Mutating a nanobody against a PucR helix-turn-helix domain

The target is the PucR C-terminal helix-turn-helix domain-containing protein from Streptomyces: MAELGRLIEYDERHAGDLLSTLRHYLAAGNKSTAAKQIGLSRQAFYQRLHTIERLLGRDLESGVQRTQLHVAVTALDTLTAAGAGGWDA

The starting nanobody, numbered sequentially along its chain, is: QVQLVESGGGLVQPGGSLRLSCAASGFTLSVYVMAWFRQAPGKEREGVSWLNSSGELATYVDSVKDRFTISRHNANNTVYLQMNMLKPEDTAIYYCAARSLLGILRGNRRPKYWGQGTQVTVSS

This is the structural model for those sequences.
């Protein structure tokens, strides 16, 4: 979870979409499909993946690390699911 | 800067439908949990519906479940609330709110941004 924080902070600071890019890549399981789903050229998509790897300190070509990240992203999306933890209105 | 602007409110008869829009500018939805709140006259503001940062997991309060649908459209950075089978009890000012994922991870329960609200009135 702490490692996703750096990616999230980057996106918040830059109004970026790196977290969304990572979600699509992990879900699709291949770069070509994920790039099409996001509407990026292959070159732009690979540059985003490189930035994601740098911010996370991870190797997205490693199957083990992709699986660990997929679990982390799923946990994030579940933990931040709606109403969970309550909201101060 | 950052703005959330609600629209689509109005006067509608019981049983009718409305679709509220919340246009976000100055940030991308992917690192925020988006929510709709409402405040009826003389009552406290209450949560209605929430959409997680991926846009795939929606939650509703019981009183609107199966009648309201939250969704988002990433291309125009907009969140929607489709309201069907409206009842007089749904009369309220509806607010869009955004809670950052960083805030959630740090235990902050307050939304970072609020819209100004849009009035929904359900009356025969």
């Amino acid at each position: 979870m702490a490692e996703l924080g750096r990616l999230i902070e980057y996106d918040e600071r830059h109004a970026g979409d790196l977290l969304s890019t990572l979600r699509h890549y992990l879900a699709a399981g291949n770069k070509s499909t994920a790039a099409k789903q996001i509407g990026l050229s292959r070159q732009a998509f690979y540059q985003r993946l490189h930035t994601i790897e740098r911010l996370l300190g991870r190797d997205l070509e490693s199957g083990v690390q992709r699986t660990q990240l997929h679990v982390a992203v799923t946990a994030l999306d579940t933990l931040t699911a709606a109403g969970a933890g309550g909201w101060d209105a | 800067q950052v703005q959330l602007v609600e629209s689509g409110g109005g006067l509608v008869q019981p049983g009718g439908s409305l679709r509220l829009s919340c246009a976000a500018s100055g940030f991308t939805l992917s690192v925020y949990v988006m929510a709709w709140f409402r405040q009826a006259p003389g009552k406290e503001r209450e949560g209605v519906s929430w959409l997680n940062s991926s846009g795939e997991l929606a939650t509703y309060v019981d009183s609107v479940k199966d009648r309201f649908t939250i969704s988002r459209h990433n291309a125009n950075n907009t969140v929607y609330l489709q309201m069907n089978m409206l009842k007089p009890e749904d009369t309220a000012i509806y607010y869009c709110a955004a809670r950052s994922l960083l805030g959630i991870l740090r235990g902050n329960r307050r939304p970072k941004y609020w819209g100004q609200g849009t009035q929904v009135t359900v009356s025969s």

All structures and binding changes here are computed predictions, not laboratory measurements.

The first step mutates the nanobody's Thr59 to Asp, Leu101 to Ala, Arg110 to Lys and Pro111 to Gly. On the target, Thr59 touches Ala82, Leu101 packs against Ile8 and Thr80, Arg110 grazes Asp88, and Pro111 rests on Trp87. The variant comes out behind in the prediction, so the starting design remains the template, the best design so far. Ala101 hardly reaches its partners and the other new residues hold no stable contact, suggesting a loss of packing.

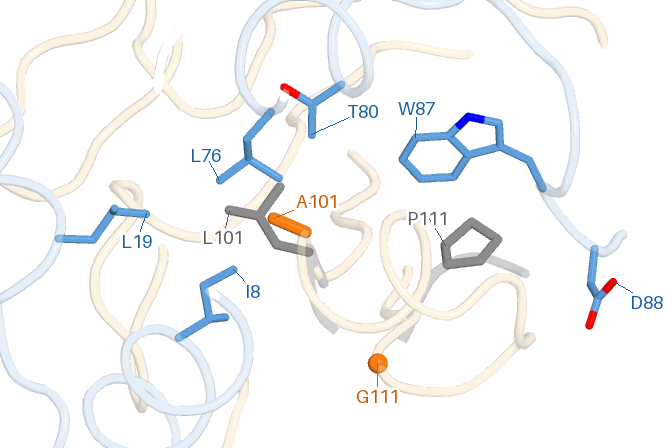
Leu101 to Ala and Pro111 to Gly with target Ile8, Thr80 and Trp87, showing old side chains in gray, new ones in orange and target residues in blue. Only one of the repeated predictions is pictured each time, with dashes for its possible hydrogen bonds; only those that persist from model to model count as bonds in the text.

Next come Thr28 to Pro, Asn52 to Phe, Ser54 to Ile and Ser100 to Leu. Thr28 and Asn52 hydrogen-bond to the target backbone at Gly16 and Asp77 respectively, while Ser54 touches target Arg23 and Ser100 brushes target Glu12. Predicted affinity decreases sharply. The complex cannot be modelled reliably, so there are no contacts to explain why.

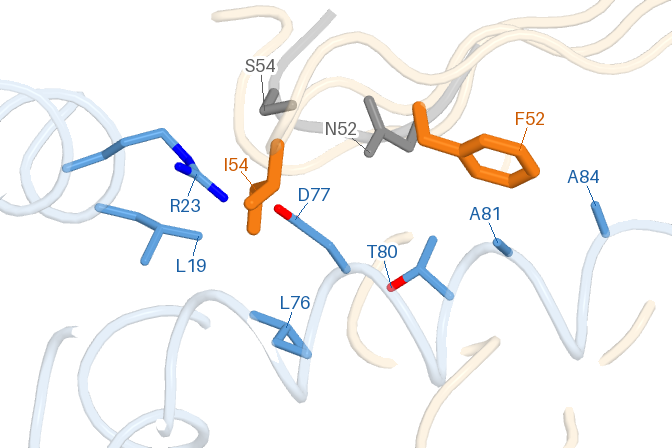
Asn52 to Phe and Ser54 to Ile with target Arg23, Asp77 and Thr80.

Step three is Thr59 to Ile, at the CDR2 position beside target Ala82. It is predicted to be harmless but no improvement, and Thr stays. Ile keeps that contact and reaches target Gly83, which apparently adds little.

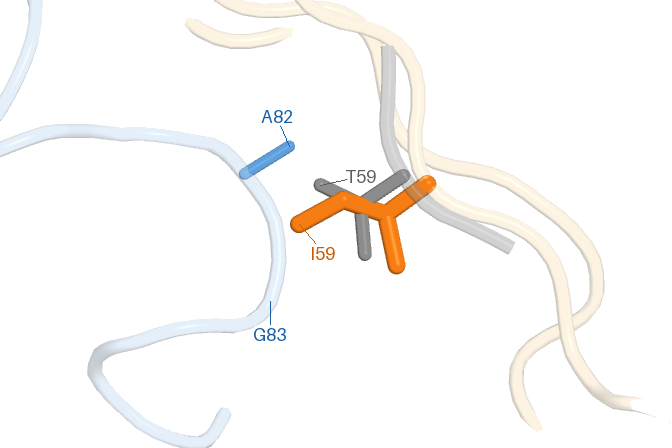
Thr59 to Ile with target Ala82 and Gly83.

Step four changes Arg109 to Trp in CDR3. The arginine lies along the target's C-terminal loop, hydrogen-bonding to the Gly85 backbone, touching Gly86, and holding Asp88 by a salt bridge and a backbone hydrogen bond. The mutation is expected to enhance affinity and enters the template. Trp109 gives up those bonds to pack on target Leu79 and Gly83, while the nanobody's Ser53 and Ser100 gain hydrogen bonds to target Thr80 and Glu12. Covering nonpolar surface at the helix end is probably worth more than a salt bridge to a tail that may be mobile.

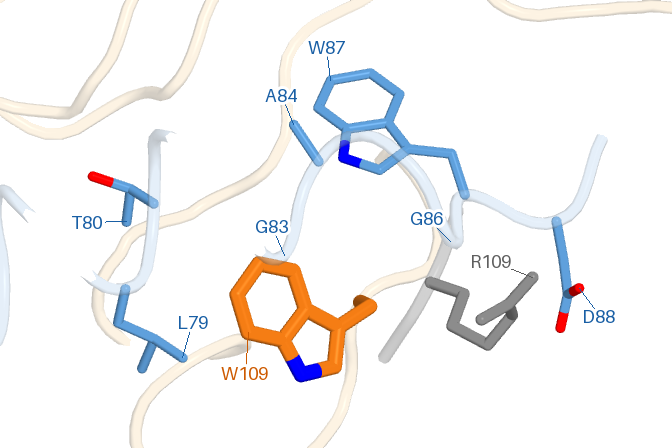
Arg109 to Trp with target Leu79, Gly83, Gly86 and Asp88.

Step five pairs Ser30 to Thr with Ser53 to Val. Ser30 hydrogen-bonds to target Asp17, and Ser53 to target Asp77 and Thr80. Predicted affinity increases, and both are carried forward. Thr30 keeps its bond and adds packing on target Ser20. Val53 loses its side-chain bonds but sits against target Leu76, Asp77 and Thr80, keeping a backbone bond to the last. Both add modest nonpolar bulk that may improve the fit, though their shares cannot be separated.

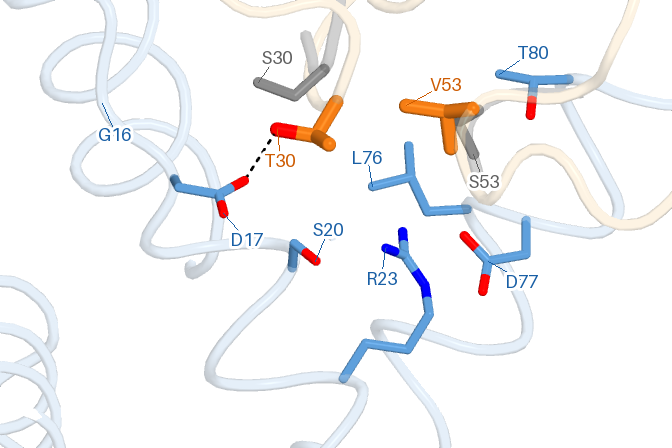
Ser53 to Val and Ser30 to Thr with target Asp17, Ser20, Leu76, Asp77 and Thr80.

Step six combines Val31 to Glu, Ser100 to His, Ile104 to Leu and Arg110 to Tyr. On the target, Val31 packs against Asp11, Glu12 and Leu19, Ser100 bonds to Glu12, Ile104 touches Thr80, and Arg110 touches Ala89. This is predicted to diminish binding greatly. The nanobody shifts, Glu31 lands near target Asp11, and His100 meets Glu12 without a hydrogen bond. Repulsion from this acidic patch is a plausible contributor.

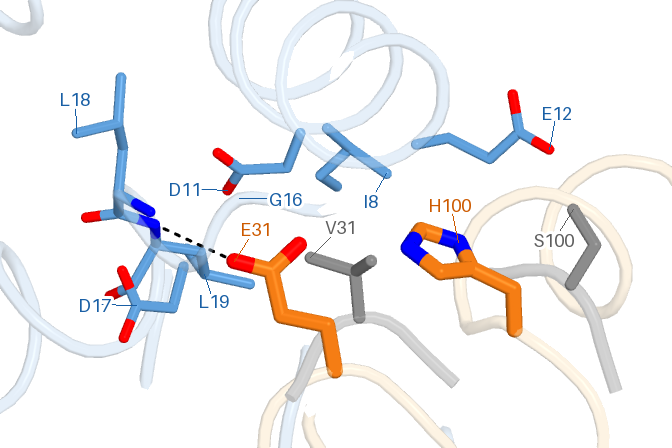
Val31 to Glu and Ser100 to His with target Asp11, Glu12 and Leu19.

Step seven brings Phe27 to Ile, Ser54 to Pro, Leu57 to Met and Leu101 to Lys. Phe27 grazes target Ala15, Ser54 and Leu57 touch target Arg23 and Ala81 respectively, and Leu101 packs on target Ile8 and Leu76 while its backbone bonds to Glu12. The variant comes out far behind in the prediction. Lys101 trades those contacts for target Thr80, and Met57 barely reaches Ala81. A charge probably suits the leucine's hydrophobic site poorly, although the other mutations may share the cost.

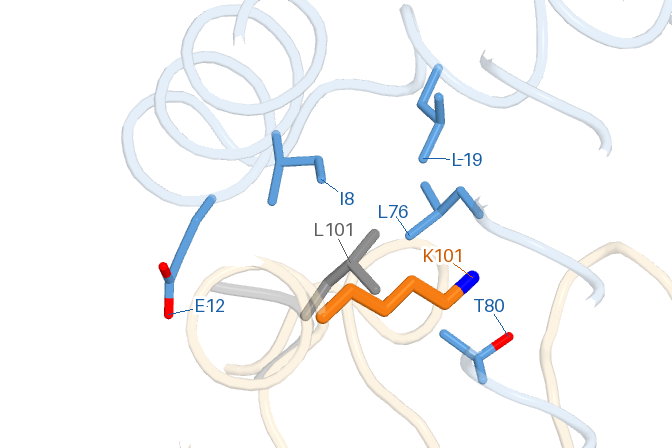
Leu101 to Lys with target Ile8, Glu12, Leu76 and Thr80.

In step eight the mutations are Thr28 to Ser, Val31 to Thr, Ser54 to Ala and Leu57 to Thr. Thr28 now bonds to the backbone of target Ala15, Val31 lies on target Asp11, Glu12 and Leu19, and Ser54 and Leu57 still meet target Arg23 and Ala81. The set is predicted to boost binding and becomes the template. Ala54 adds target Asp77 and Thr57 keeps Ala81, but Ser28 and Thr30 lose their hydrogen bonds and Thr31 touches only Asp11. The contacts do not readily explain the gain.

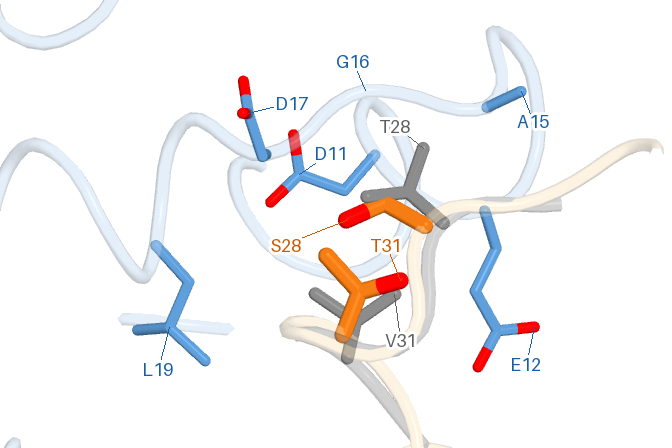
Val31 to Thr and Thr28 to Ser with target Asp11, Glu12, Ala15 and Leu19.

Thr30 to Ile and Arg99 to Met follow. Thr30 rests on target Ser20, and Arg99 hydrogen-bonds to the target backbone at Gly86 and Asp88. The pair is expected to reduce affinity. Ile30 moves to target Asp17, while Met99 finds no lasting partner. Methionine cannot replace arginine's hydrogen bonds, which may loosen the hold on the target's tail.

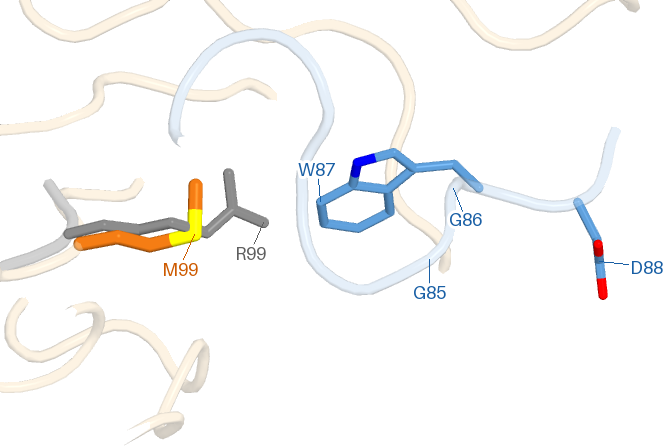
Arg99 to Met with target Gly86, Trp87 and Asp88.

Step ten couples Leu101 to Lys with Ile104 to Phe. Leu101 packs on target Ile8 and Leu76, and Ile104 on target Leu79 and Thr80. The prediction marks this as very harmful. No trustworthy binding arrangement emerges, so it is only a guess that charge and extra bulk disrupt this hydrophobic patch.

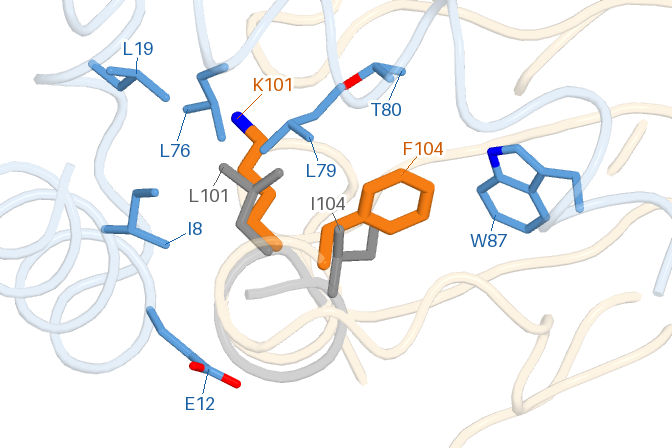
Leu101 to Lys and Ile104 to Phe with target Ile8, Leu76, Leu79 and Thr80.

Step eleven makes Thr57 to Met and Thr59 to Trp. Thr57 packs on target Ala81, while Thr59 now bonds to that residue's backbone and touches target Trp87. Predicted affinity decreases steeply. Met57 keeps its contact, but Trp59 has no consistent one. Since Ile was tolerated at 59 earlier, the ring's size may matter more than the missing hydroxyl.

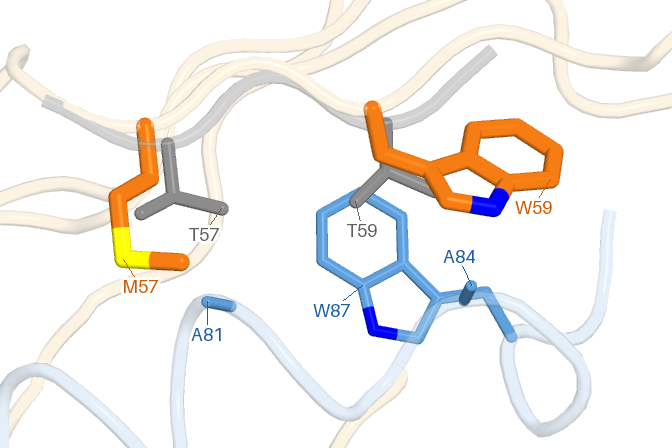
Thr59 to Trp and Thr57 to Met with target Ala81 and Trp87.

Step twelve introduces Thr31 to Tyr, Tyr32 to Asp, Val53 to Tyr and Thr57 to Pro. On the target, Thr31 touches Asp11, Tyr32 touches Glu12, Val53 sits on Leu76, Asp77 and Thr80, and Thr57 meets Ala81. Binding is predicted to diminish markedly. The nanobody shifts, with Tyr31 bonding to target Asp11 and Tyr53 to target Arg23 and Asp77. These bonds seem not to offset leaving the valine's site and placing Asp32 beside the like-charged Glu12.

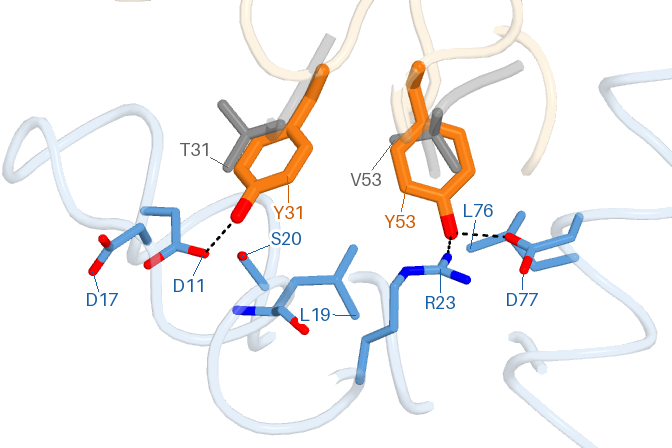
Val53 to Tyr and Thr31 to Tyr with target Asp11, Arg23, Leu76 and Asp77.

Step thirteen tries Val53 to Trp, Arg99 to Lys, Ser100 to His and Leu102 to Tyr. Val53 occupies the same site, Arg99 holds the target's tail backbone, Ser100 bonds to target Glu12, and Leu102 packs on target Ile8, Glu9 and Glu12. The design falls far behind in the prediction. Trp53 spreads onto target Leu19, Ser20 and Arg23, and His100 keeps its bond, but Lys99 loses the backbone bonds and Tyr102 leaves Ile8. Broader contact at one position evidently need not mean a better overall fit.

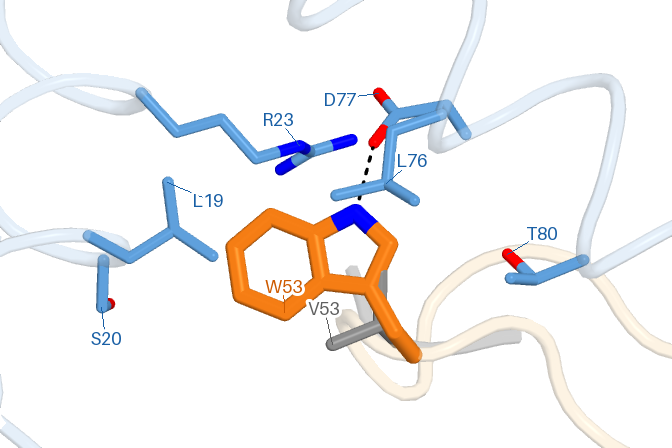
Val53 to Trp with target Leu19, Ser20, Arg23, Leu76, Asp77 and Thr80.

Step fourteen is Trp109 to Phe alone. In this template the indole covers target Leu79, Thr80, Gly83, Gly85 and Gly86. The mutation is expected to reduce affinity substantially. Phe109 only skims target Trp87, and the nanobody's Trp50 loses its bond to the target Thr80 backbone. The smaller ring appears unable to span the helix end and the loop.

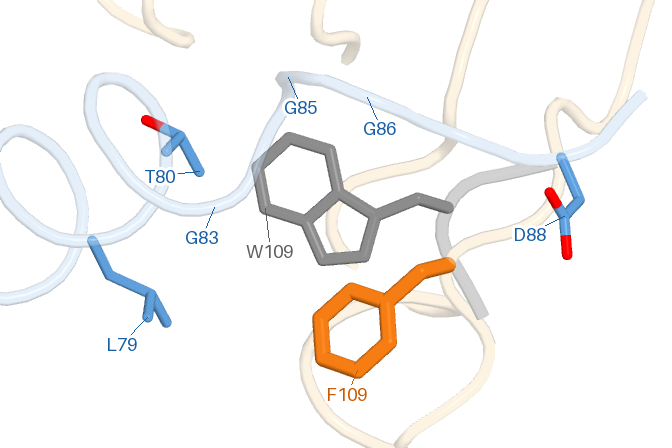
Trp109 to Phe with target Leu79, Thr80, Gly83, Gly85 and Gly86.

Next is Leu105 to Tyr, where the leucine touches target Met1. Predicted affinity decreases. Tyr105 bonds to the target backbone at Met1, Ala2 and Gly5 and packs as far along as Ile8. Yet the nanobody's Phe37 loses target Asp88 and Ala89, and Trp50 loses its Thr80 bond, so the local gain may come at a cost elsewhere.

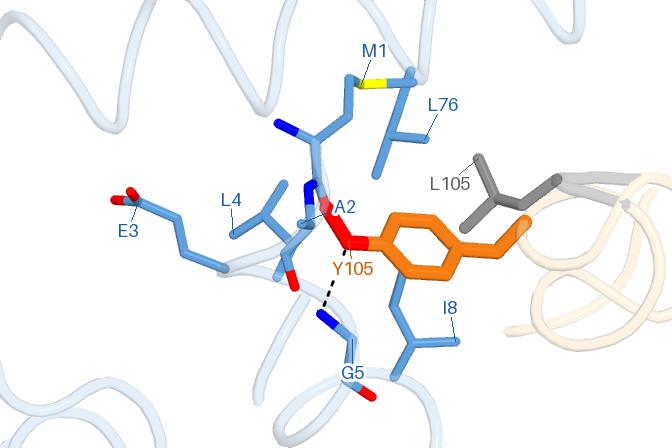
Leu105 to Tyr with target Met1, Ala2, Gly5 and Ile8.

Step sixteen restores two starting residues, Ser28 to Thr and Trp109 to Arg. Ser28 lightly touches target Ala15 through Asp17, and Trp109 spans target Leu79 to Gly86. The reversal is predicted to be very harmful. Thr28 regains its bond to Ala15 and Arg109 its salt bridge to target Asp88, but position 109 no longer packs on Leu79, Thr80 or Gly83. Given steps four and fourteen, losing the indole is the likely cause.

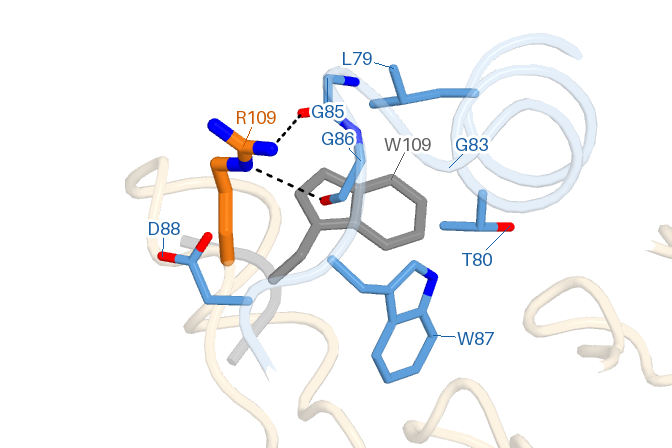
Trp109 to Arg with target Leu79, Thr80, Gly83 and Asp88.

Step seventeen joins Arg99 to Ile with Trp109 to Phe, replacing the residue that bonds to the target's Gly86 and Asp88 backbone and the one covering its helix end. It comes out behind in the prediction, though less so than Phe109 alone. Both new side chains pack on target Trp87, and Phe109 also on Ala84, perhaps partly compensating for the lost contacts.

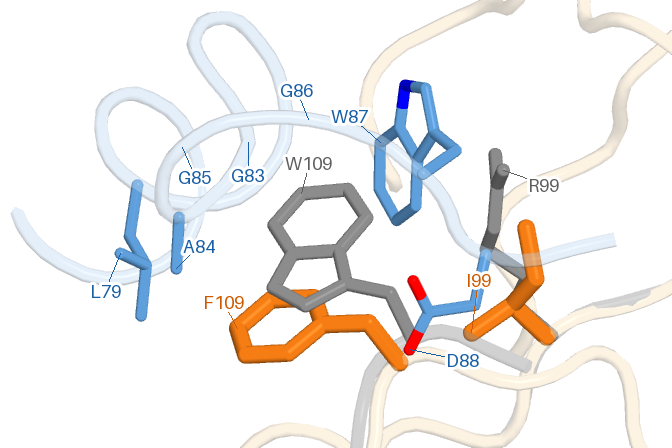
Trp109 to Phe and Arg99 to Ile with target Leu79, Ala84, Gly86 and Trp87.

Step eighteen makes Gly26 to Pro and Leu102 to Tyr. Gly26 grazes target Ala15, and Leu102 lies against target Ile8, Glu9 and Glu12. The pair is predicted to be harmful. Pro26 changes little in its contacts, whereas Tyr102 retains only Glu9 and the nanobody's Ile104 loses target Leu79. Leucine probably fits this helix face better, though proline could also strain CDR1.

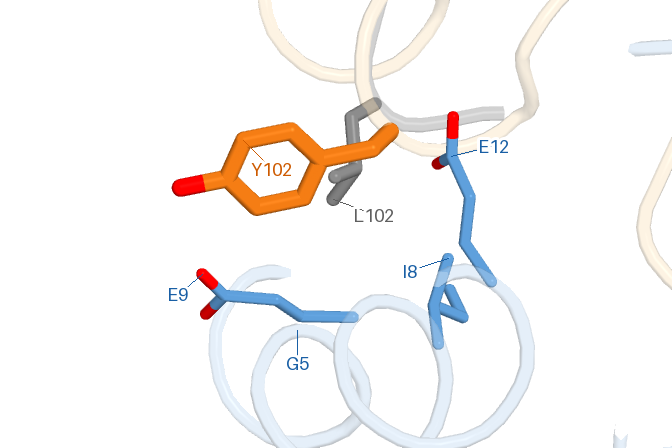
Leu102 to Tyr with target Ile8, Glu9 and Glu12.

The best design is therefore the template from step eight, carrying Thr28 to Ser, Ser30 to Thr, Val31 to Thr, Ser53 to Val, Ser54 to Ala, Leu57 to Thr and Arg109 to Trp. It comes out far ahead of the start in the prediction, with a confidently modelled interface.

Its sequence is: QVQLVESGGGLVQPGGSLRLSCAASGFSLTTYVMAWFRQAPGKEREGVSWLNVAGETATYVDSVKDRFTISRHNANNTVYLQMNMLKPEDTAIYYCAARSLLGILRGNWRPKYWGQGTQVTVSS

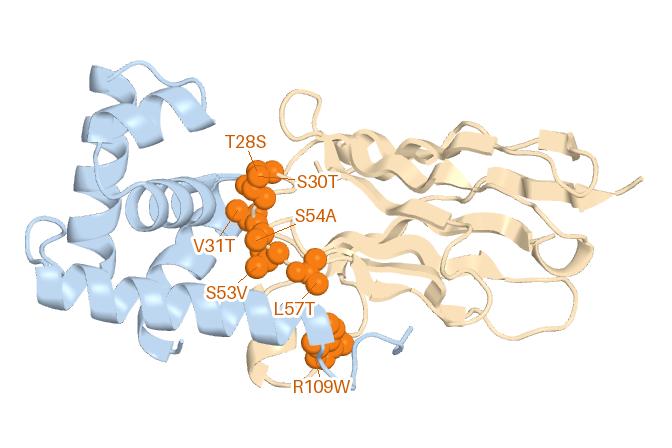
The final complex, with the target in pale blue, the nanobody in pale orange and side chains that differ from the start as orange spheres.

The predictions favor a binder that covers the target's nonpolar helical surface and holds the tail beyond it. The clearest preference is Trp at nanobody position 109, over target Leu79, Thr80 and the following glycines, where neither Arg nor Phe substitutes. Aliphatic Leu101, Leu102 and Ile104 suit the surface formed by target Ile8, Leu76, Leu79 and Thr80, and a compact Val53 suits target Leu76, Asp77 and Thr80. Arg99, Trp50, Asn52 and Thr59 supply hydrogen bonds to the target backbone, while Ser100 and Lys112 engage target Glu12. Small residues serve at nanobody positions 28, 30, 31, 54 and 57.

The predictions disfavor Tyr at nanobody position 105 and, on the weaker evidence of combined mutations, acidic residues facing target Asp11 and Glu12, Lys or Ala at 101, replacing Arg99, and large aromatics at 53, 59 or 102. Extra hydrogen bonds or contacts are not in themselves a sign of higher predicted affinity.